Client: Which surface of the target does this nanobody cover?

Consultant: It covers a mostly helical patch on a bacterial glutamyl-tRNA amidotransferase, or possibly one domain of it. The patch includes the N-terminal helix, neighbouring helices and a loop. All the structures and binding changes here come from computation, not experiment.

Client: The target sequence is: MLYESLKKDMLSARKNKESEKVVWFSSLIGELQRTGAKEFEDAQVITLIKKNIESLKENLKGGSGHEAIQREIEFLSAYLPQQMSEAELKAAVEALVAGGATQMKAVMMGLQSQYGGRYDGKVASGIVKEALSKLA

The starting nanobody is: QVQLVESGGGLVQVGGSLRLSCVVSGSIYNYPYMGWYRQAPGKRREMVADITLFGGTDYAGSVKGRFTISRDNAKKTSYLQMNNVKPEDTGVYYCRLSGYGSYWGQGTQVTVSS

This is the structural model for those sequences.
């Protein structure tokens, strides 16, 4: 579904001569296709989008190109599903711990299984570390 | 929770025009697909038009050239501009979101009269 919509949006950008978007779509689709696959699950696409956003945010710490980098981040972010609030994520972590997941790996795997794509991994890791520290 | 509110339906004369709107609430992001479907009495719900996040459109053959879908991502709204309407356009028109699940509006009645 999502990969198909990316291809449709790229064709529209080409038709309308939106050259910046064409470059961004081509890069993202090219990264997906590097594995040789022709179809992709929505989770795969979301994971790659999040990875690219993180990389672009690191580039903002550089000295130039900030406006263009911000536009690309905004473009990629438009494809993400609704993100969990920190409160929602904390509640989900607490539920997993209460359900018997008492190790970092088990809690993180549970989050990915139930909520993959809806949270920032670094934020989640911090919340999980804090929740598990209260058990010790 | 995601809610879709349609408006703009009603009675329109053959050859006339009508504009439908669908406002999305309860979400802070935009969905990959926004679409319009319709259902005439005794018939299956059929796709009328859809539009992707950045403007890729598809139309049913029966409405191509007469209907135009658009979206305003800042307002989380889609529009269906219906021009040169025909009696066969009569039905309930439903807004749809898809790409991360599927959500439907309540529907708005469009009636084309001579």
């Amino acid at each position: 579904m999502l990969y198909e919509s990316l291809k449709k949006d790229m064709l529209s950008a080409r038709k309308n001569k939106e050259s910046e978007k064409v470059v961004w779509f081509s890069s993202l689709i090219g990264e997906l296709q590097r594995t040789g696959a022709k179809e992709f699950e929505d989770a795969q696409v979301i994971t790659l989008i999040k990875k690219n956003i993180e990389s672009l945010k690191e580039n903002l710490k550089g000295g130039s190109g900030h406006e263009a980098i911000q536009r690309e981040i905004e473009f990629l972010s438009a494809y993400l599903p609704q993100q969990m609030s920190e409160a929602e994520l904390k509640a989900a972590v607490e539920a997993l711990v209460a359900g018997g997941a008492t190790q970092m790996k088990a809690v993180m795997m549970g989050l990915q299984s139930q909520y993959g794509g809806r949270y920032d991994g670094k934020v989640a890791s911090g919340i999980v570390k804090e929740a598990l520290s209260k058990l010790a | 929770q995601v809610q879709l509110v349609e408006s703009g339906g009603g009675l329109v004369q053959v050859g006339g025009s009508l504009r439908l709107s669908c406002v999305v609430s309860g979400s802070i992001y935009n969905y990959p697909y926004m679409g319009w479907y319709r259902q005439a009495p005794g018939k299956r719900r059929e796709m009328v038009a859809d539009i992707t996040l950045f403007g890729g459109t598809d139309y049913a053959g029966s409405v191509k050239g007469r209907f135009t879908i658009s979206r305003d991502n800042a307002k989380k709204t889609s529009y269906l501009q219906m021009n040169n309407v025909k009696p066969e356009d009569t039905g309930v028109y439903y807004c749809r979101l898809s790409g991360y699940g599927s959500y439907w509006g309540q529907g708005t009645q469009v009636t084309v009269s001579s």

With residues numbered sequentially along each chain, what happens on changing the nanobody's leucine 53 to threonine and glycine 56 to serine?

Consultant: Both are in CDR2. Leu53 rests against target Ala78 and Tyr79, while Gly56 grazes target Lys8, Asp9 and Ser12. Predicted binding is greatly reduced, so the starting design remains the reference, the best so far and the basis for the next mutant. No reliable pose emerges. Threonine may be too small and polar for that hydrophobic spot, but either substitution could be responsible.

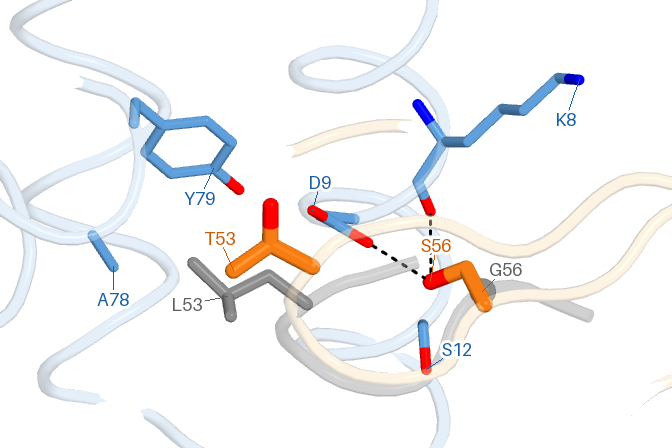
Leucine 53 to threonine and glycine 56 to serine, with old side chains gray, new ones orange, and target Lys8, Asp9, Ser12, Ala78 and Tyr79 blue. Throughout, dashed lines are the polar contacts of just the one model drawn; the text follows the consensus of the predictions, so the two can differ.

Client: What about glycine 56 to tyrosine with serine 98 to arginine?

Consultant: Gly56 makes only glancing contact, and Ser98 in CDR3 has no stable partner. This mutant outperforms the reference in silico, and both substitutions carry forward. Tyr56 lies against target Lys8 and Leu11, and Arg98 reaches target Met1, although the binder's Gly55 loses its backbone hydrogen bond to target Asp9. Either larger side chain may help by burying more surface.

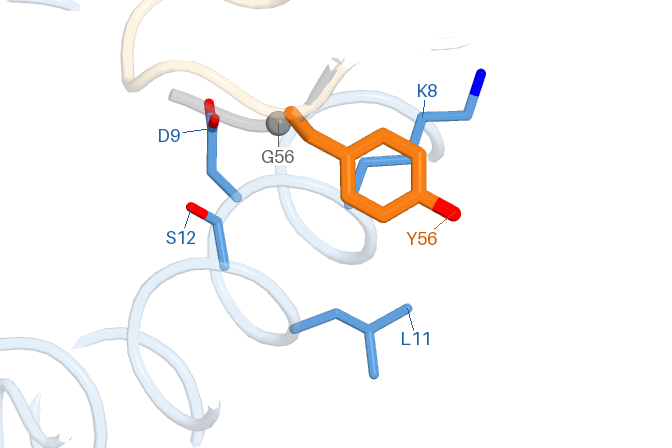
Glycine 56 to tyrosine, beside target Lys8, Asp9, Leu11 and Ser12.

Client: And phenylalanine 54 to isoleucine with glycine 99 to phenylalanine?

Consultant: Phe54 in CDR2 sits among target Asp9, Lys21, Phe75 and Tyr79, its backbone hydrogen-bonding to that aspartate. Gly99 in CDR3 brushes target Met1 and Asp42. The pair underperforms by a wide margin in silico and cannot be placed with confidence. Isoleucine may fill the ring's space poorly, or position 99 may lack room.

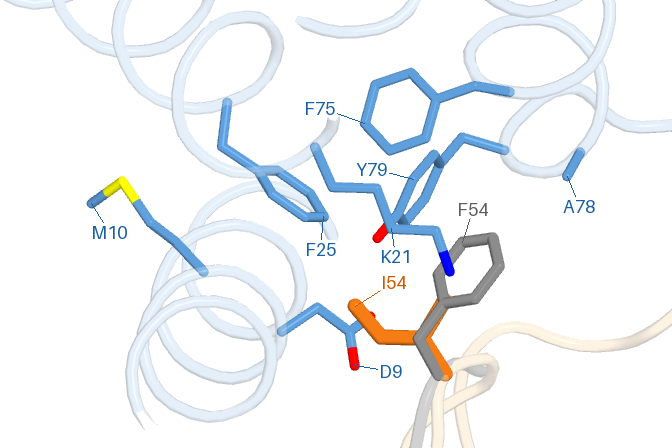
Phenylalanine 54 to isoleucine, overlaid on the reference pose near target Asp9, Lys21, Phe75 and Tyr79.

Client: How do isoleucine 28 to serine and leucine 53 to isoleucine fare?

Consultant: Ile28 in CDR1 leans on target Gln82, and Leu53 on target Ala78 and Tyr79. Predicted binding is improved, making this the new reference. Ser28 hydrogen-bonds to the same glutamine, while Ile53 keeps leucine's partners. The gain could reflect a better polar match, a snugger hydrophobic fit, or both.

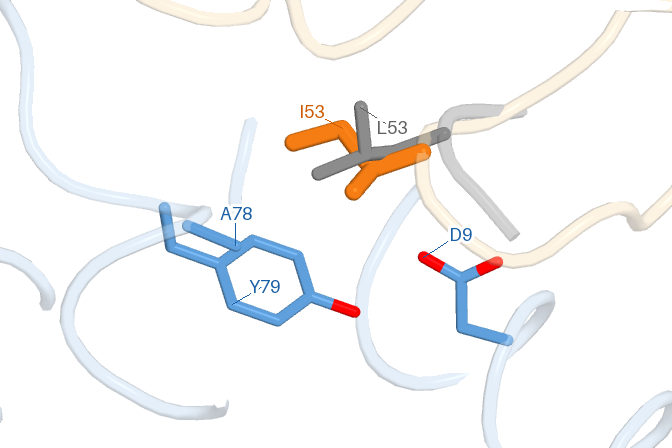
Leucine 53 to isoleucine, with target Asp9, Ala78 and Tyr79.

Client: Suppose we change isoleucine 53 to leucine and tyrosine 56 to serine?

Consultant: Ile53 touches target Ala78 and Tyr79, and Tyr56 covers target Lys8, Leu11 and Ser12. Predicted binding is sharply reduced, with no dependable pose. Leucine is tolerated in earlier references, so suspicion falls on Ser56. Losing the ring may not be the whole explanation, since the starting design manages with glycine there.

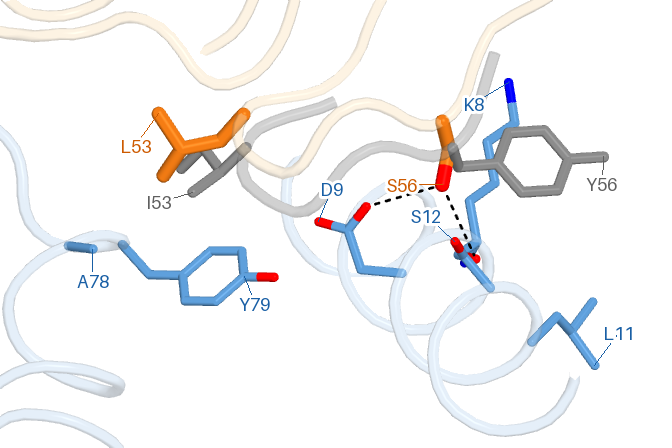
Tyrosine 56 to serine and isoleucine 53 to leucine, near target Lys8, Leu11, Ser12, Ala78 and Tyr79.

Client: What of threonine 52 to glutamine with phenylalanine 54 to isoleucine?

Consultant: Thr52 in CDR2 nestles against target Ser5 and Lys8 and hydrogen-bonds to target Asp9. Phe54 spans from that aspartate to target Phe75, Ala78 and Tyr79. In silico, the mutant underperforms severely, and its placement is uncertain. Isoleucine at 54 is again a suspect, though glutamine may also be too long for threonine's niche.

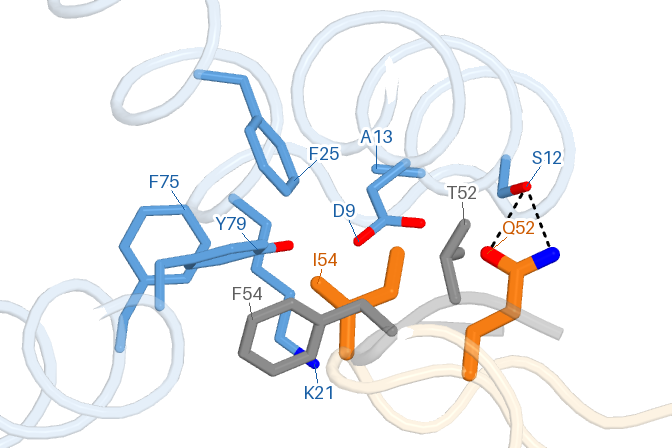
Phenylalanine 54 to isoleucine and threonine 52 to glutamine, with target Asp9, Lys21, Phe75 and Tyr79.

Client: And serine 27 to asparagine with tyrosine 100 to aspartate?

Consultant: Ser27 in CDR1 hardly reaches target Gln82. Tyr100 in CDR3 lies on target Pro81 and hydrogen-bonds to the backbone of target Tyr79. Predicted binding is much reduced, without a trustworthy pose. The tyrosine is probably the greater loss, as aspartate offers neither its ring nor its hydrogen-bond donor.

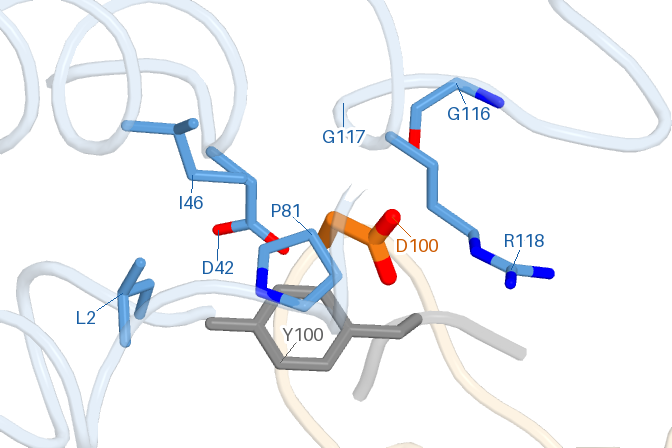
Tyrosine 100 to aspartate, among target Leu2, Asp42, Ile46 and Pro81.

Client: What comes of tyrosine 29 to phenylalanine and glycine 99 to arginine?

Consultant: Tyr29 in CDR1 rests on target Pro81 and Gln82, and Gly99 skims target Met1. This mutant heavily underperforms in silico, leaving its contacts unresolved. Removing a hydroxyl is a modest change, so bulk at 99, or the loss of glycine's flexibility, seems the likelier cause.

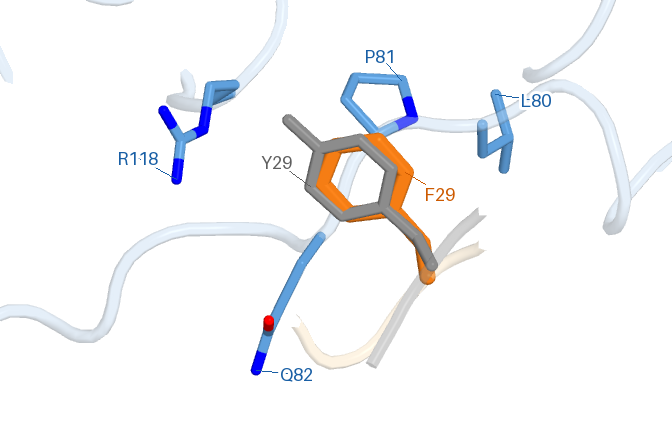
Tyrosine 29 to phenylalanine, overlaid on the reference pose by target Leu80, Pro81, Gln82 and Arg118.

Client: How about tyrosine 33 to serine with tyrosine 103 to phenylalanine?

Consultant: Tyr33 in CDR1 covers target Met1, Ser5 and Lys8 and hydrogen-bonds to target Glu4. Tyr103 in CDR3 has no lasting contact. Predicted binding is reduced. Neither new residue holds onto the target, and the pose shifts. Binder Ser28 gains a backbone hydrogen bond with target Gln82 and touches target Arg118, Tyr29 trades target Gln82 for Ile46, and Thr52 loses its packing against target Ser5 and Lys8. That suggests Tyr33 helps seat the nanobody on the first helix.

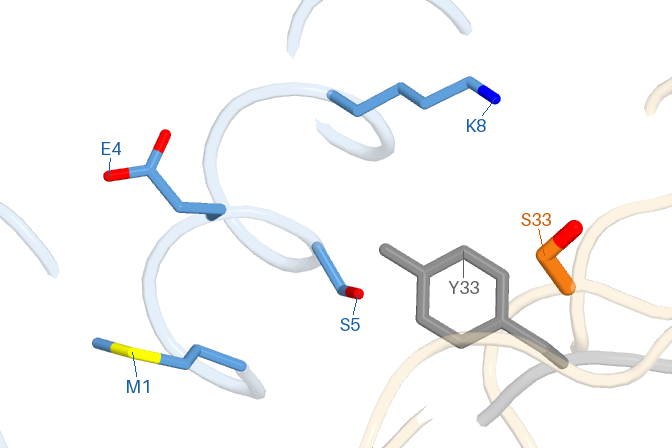
Tyrosine 33 to serine, beside target Met1, Glu4, Ser5 and Lys8.

Client: And isoleucine 53 to serine with aspartate 58 to tyrosine?

Consultant: Ile53 meets target Ala78 and Tyr79, while Asp58 in CDR2 forms a salt bridge with target Lys8. Here predicted binding is greatly reduced, and no convincing complex forms. The mutant gives up both a hydrophobic side chain and a complementary charge, and either might matter.

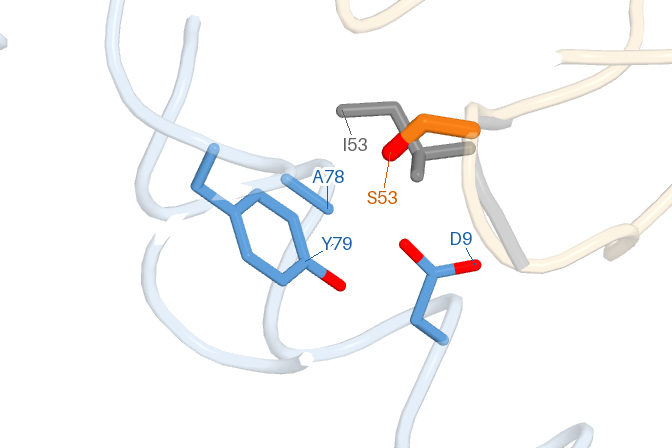
Isoleucine 53 to serine, overlaid on the reference pose with target Asp9, Ala78 and Tyr79.

Client: What happens with tyrosine 33 to asparagine and phenylalanine 54 to valine?

Consultant: Tyr33 lies along the target's first helix, and Phe54 contacts target Asp9, Lys21, Phe75, Ala78 and Tyr79. The combination strongly underperforms in silico, with no clear docking position. The smaller side chains probably cannot cover what the rings do.

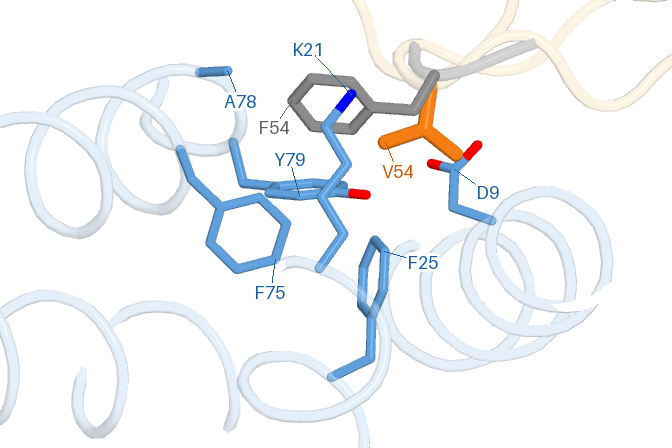
Phenylalanine 54 to valine, overlaid on the reference pose among target Asp9, Lys21, Phe75 and Tyr79.

Client: What if tyrosine 33 to asparagine comes with threonine 52 to aspartate?

Consultant: Both original residues touch target Ser5 and Lys8, and Thr52 hydrogen-bonds to target Asp9. Predicted binding is steeply reduced, and the pose is unreliable. Besides removing a ring, the change would put a negative charge near that target aspartate, which may repel it.

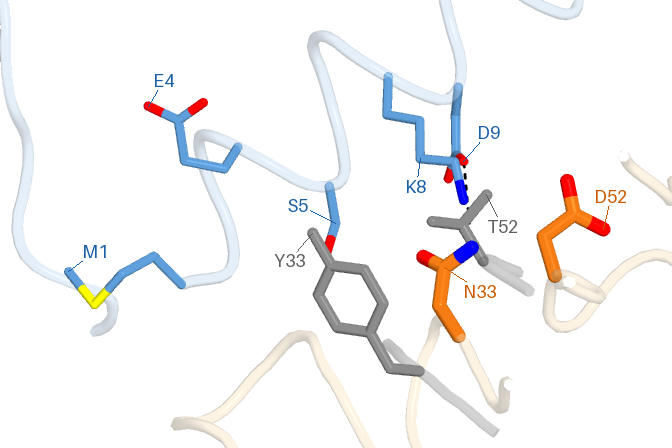
Tyrosine 33 to asparagine and threonine 52 to aspartate, with target Met1, Glu4, Ser5, Lys8 and Asp9.

Client: And tyrosine 29 to asparagine with phenylalanine 54 to tyrosine?

Consultant: Tyr29 lies against target Pro81 and Gln82, and Phe54 occupies the site around target Phe75 and Tyr79. The mutant outperforms the reference in silico and replaces it. Asn29 still touches the proline and hydrogen-bonds to the backbone of target Gln82. Tyr54 keeps phenylalanine's contacts and adds a hydrogen bond to the backbone of target Phe75. Either new bond could account for the gain.

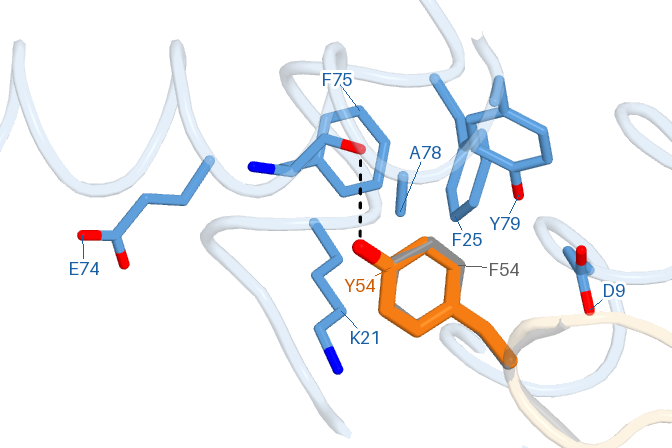
Phenylalanine 54 to tyrosine, among target Asp9, Lys21, Phe75, Ala78 and Tyr79.

Client: How do isoleucine 53 to tryptophan and aspartate 58 to arginine compare?

Consultant: Ile53 sits on target Ala78 and Tyr79, and Asp58 pairs with target Lys8. Predicted binding is drastically reduced, with no credible pose. Tryptophan may be too bulky, and arginine would set one positive charge against another.

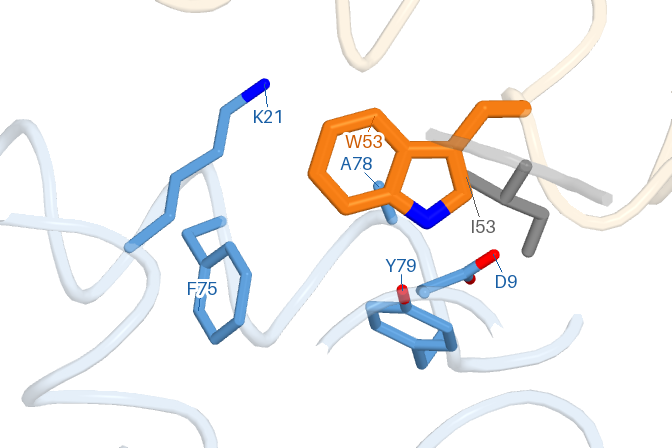
Isoleucine 53 to tryptophan, near target Phe75, Ala78 and Tyr79.

Client: What about asparagine 30 to phenylalanine with glycine 55 to alanine?

Consultant: Asn30 in CDR1 hydrogen-bonds to the backbone of target Ala78. In this reference, Gly55 in CDR2 again has its backbone bond to target Asp9. The mutant underperforms in silico. Phe30 rests on target Ala78 and Tyr79, Ala55 only grazes target Asp9 and Ser12, and Asn29 slips off target Pro81. The added packing apparently fails to repay the lost hydrogen bonds.

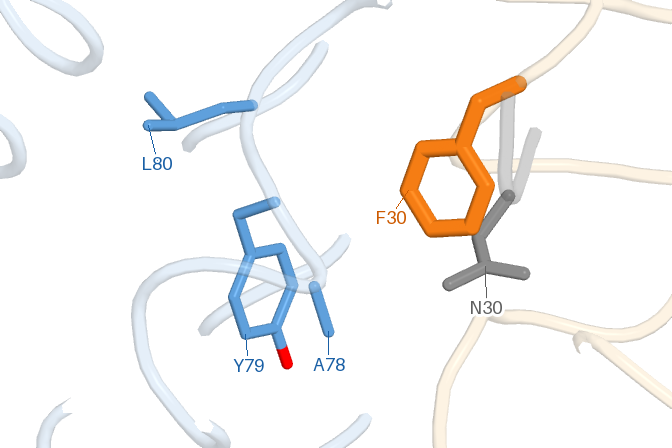
Asparagine 30 to phenylalanine, beside target Ala78, Tyr79 and Leu80.

Client: And threonine 52 to alanine with tyrosine 56 to valine?

Consultant: Thr52 touches target Ser5 and Lys8 and bonds to target Asp9, while Tyr56 covers target Lys8, Leu11 and Ser12. Predicted binding is greatly reduced, and the nanobody cannot be reliably positioned. Losing the threonine hydroxyl, the broad ring or both probably loosens its hold on the first helix.

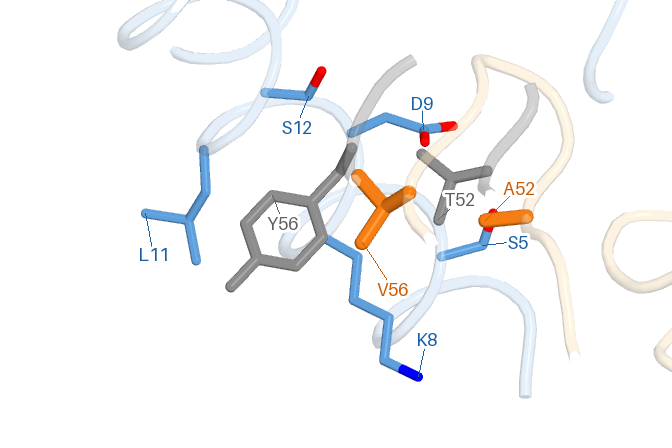
Tyrosine 56 to valine and threonine 52 to alanine, with target Ser5, Lys8, Asp9, Leu11 and Ser12.

Client: Which design is best overall?

Consultant: The current reference, which far outperforms the start in silico. It combines isoleucine 28 to serine, tyrosine 29 to asparagine, leucine 53 to isoleucine, phenylalanine 54 to tyrosine, glycine 56 to tyrosine and serine 98 to arginine.

Its sequence is: QVQLVESGGGLVQVGGSLRLSCVVSGSSNNYPYMGWYRQAPGKRREMVADITIYGYTDYAGSVKGRFTISRDNAKKTSYLQMNNVKPEDTGVYYCRLRGYGSYWGQGTQVTVSS

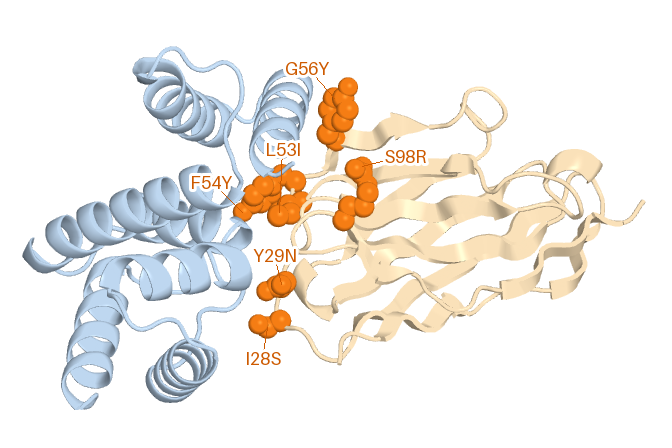
The whole final complex, with the target pale blue, the binder pale orange, and side chains that differ from the start as orange spheres.

Client: So what does this target want from a binder?

Consultant: The predictions favor an interface centred on CDR2. That means a small hydrogen-bonding residue at 52 for target Asp9, a medium aliphatic one at 53 for target Ala78 and Tyr79, tyrosines at 54 and 56, glycine at 55, and an acid at 58 facing target Lys8. Around these, they favor binder Tyr33 and Arg98 near the target's N-terminus, with Asn29, Asn30 and Tyr100 bonding to the target backbone between Ala78 and Gln82.

Because the substitutions come in pairs, each single-position preference is an inference. Still, the predictions argue against removing the rings at 33, 54, 56 or 100, putting polar or very large residues at 53, replacing Thr52 or Asp58, and enlarging the glycines at 55 or 99.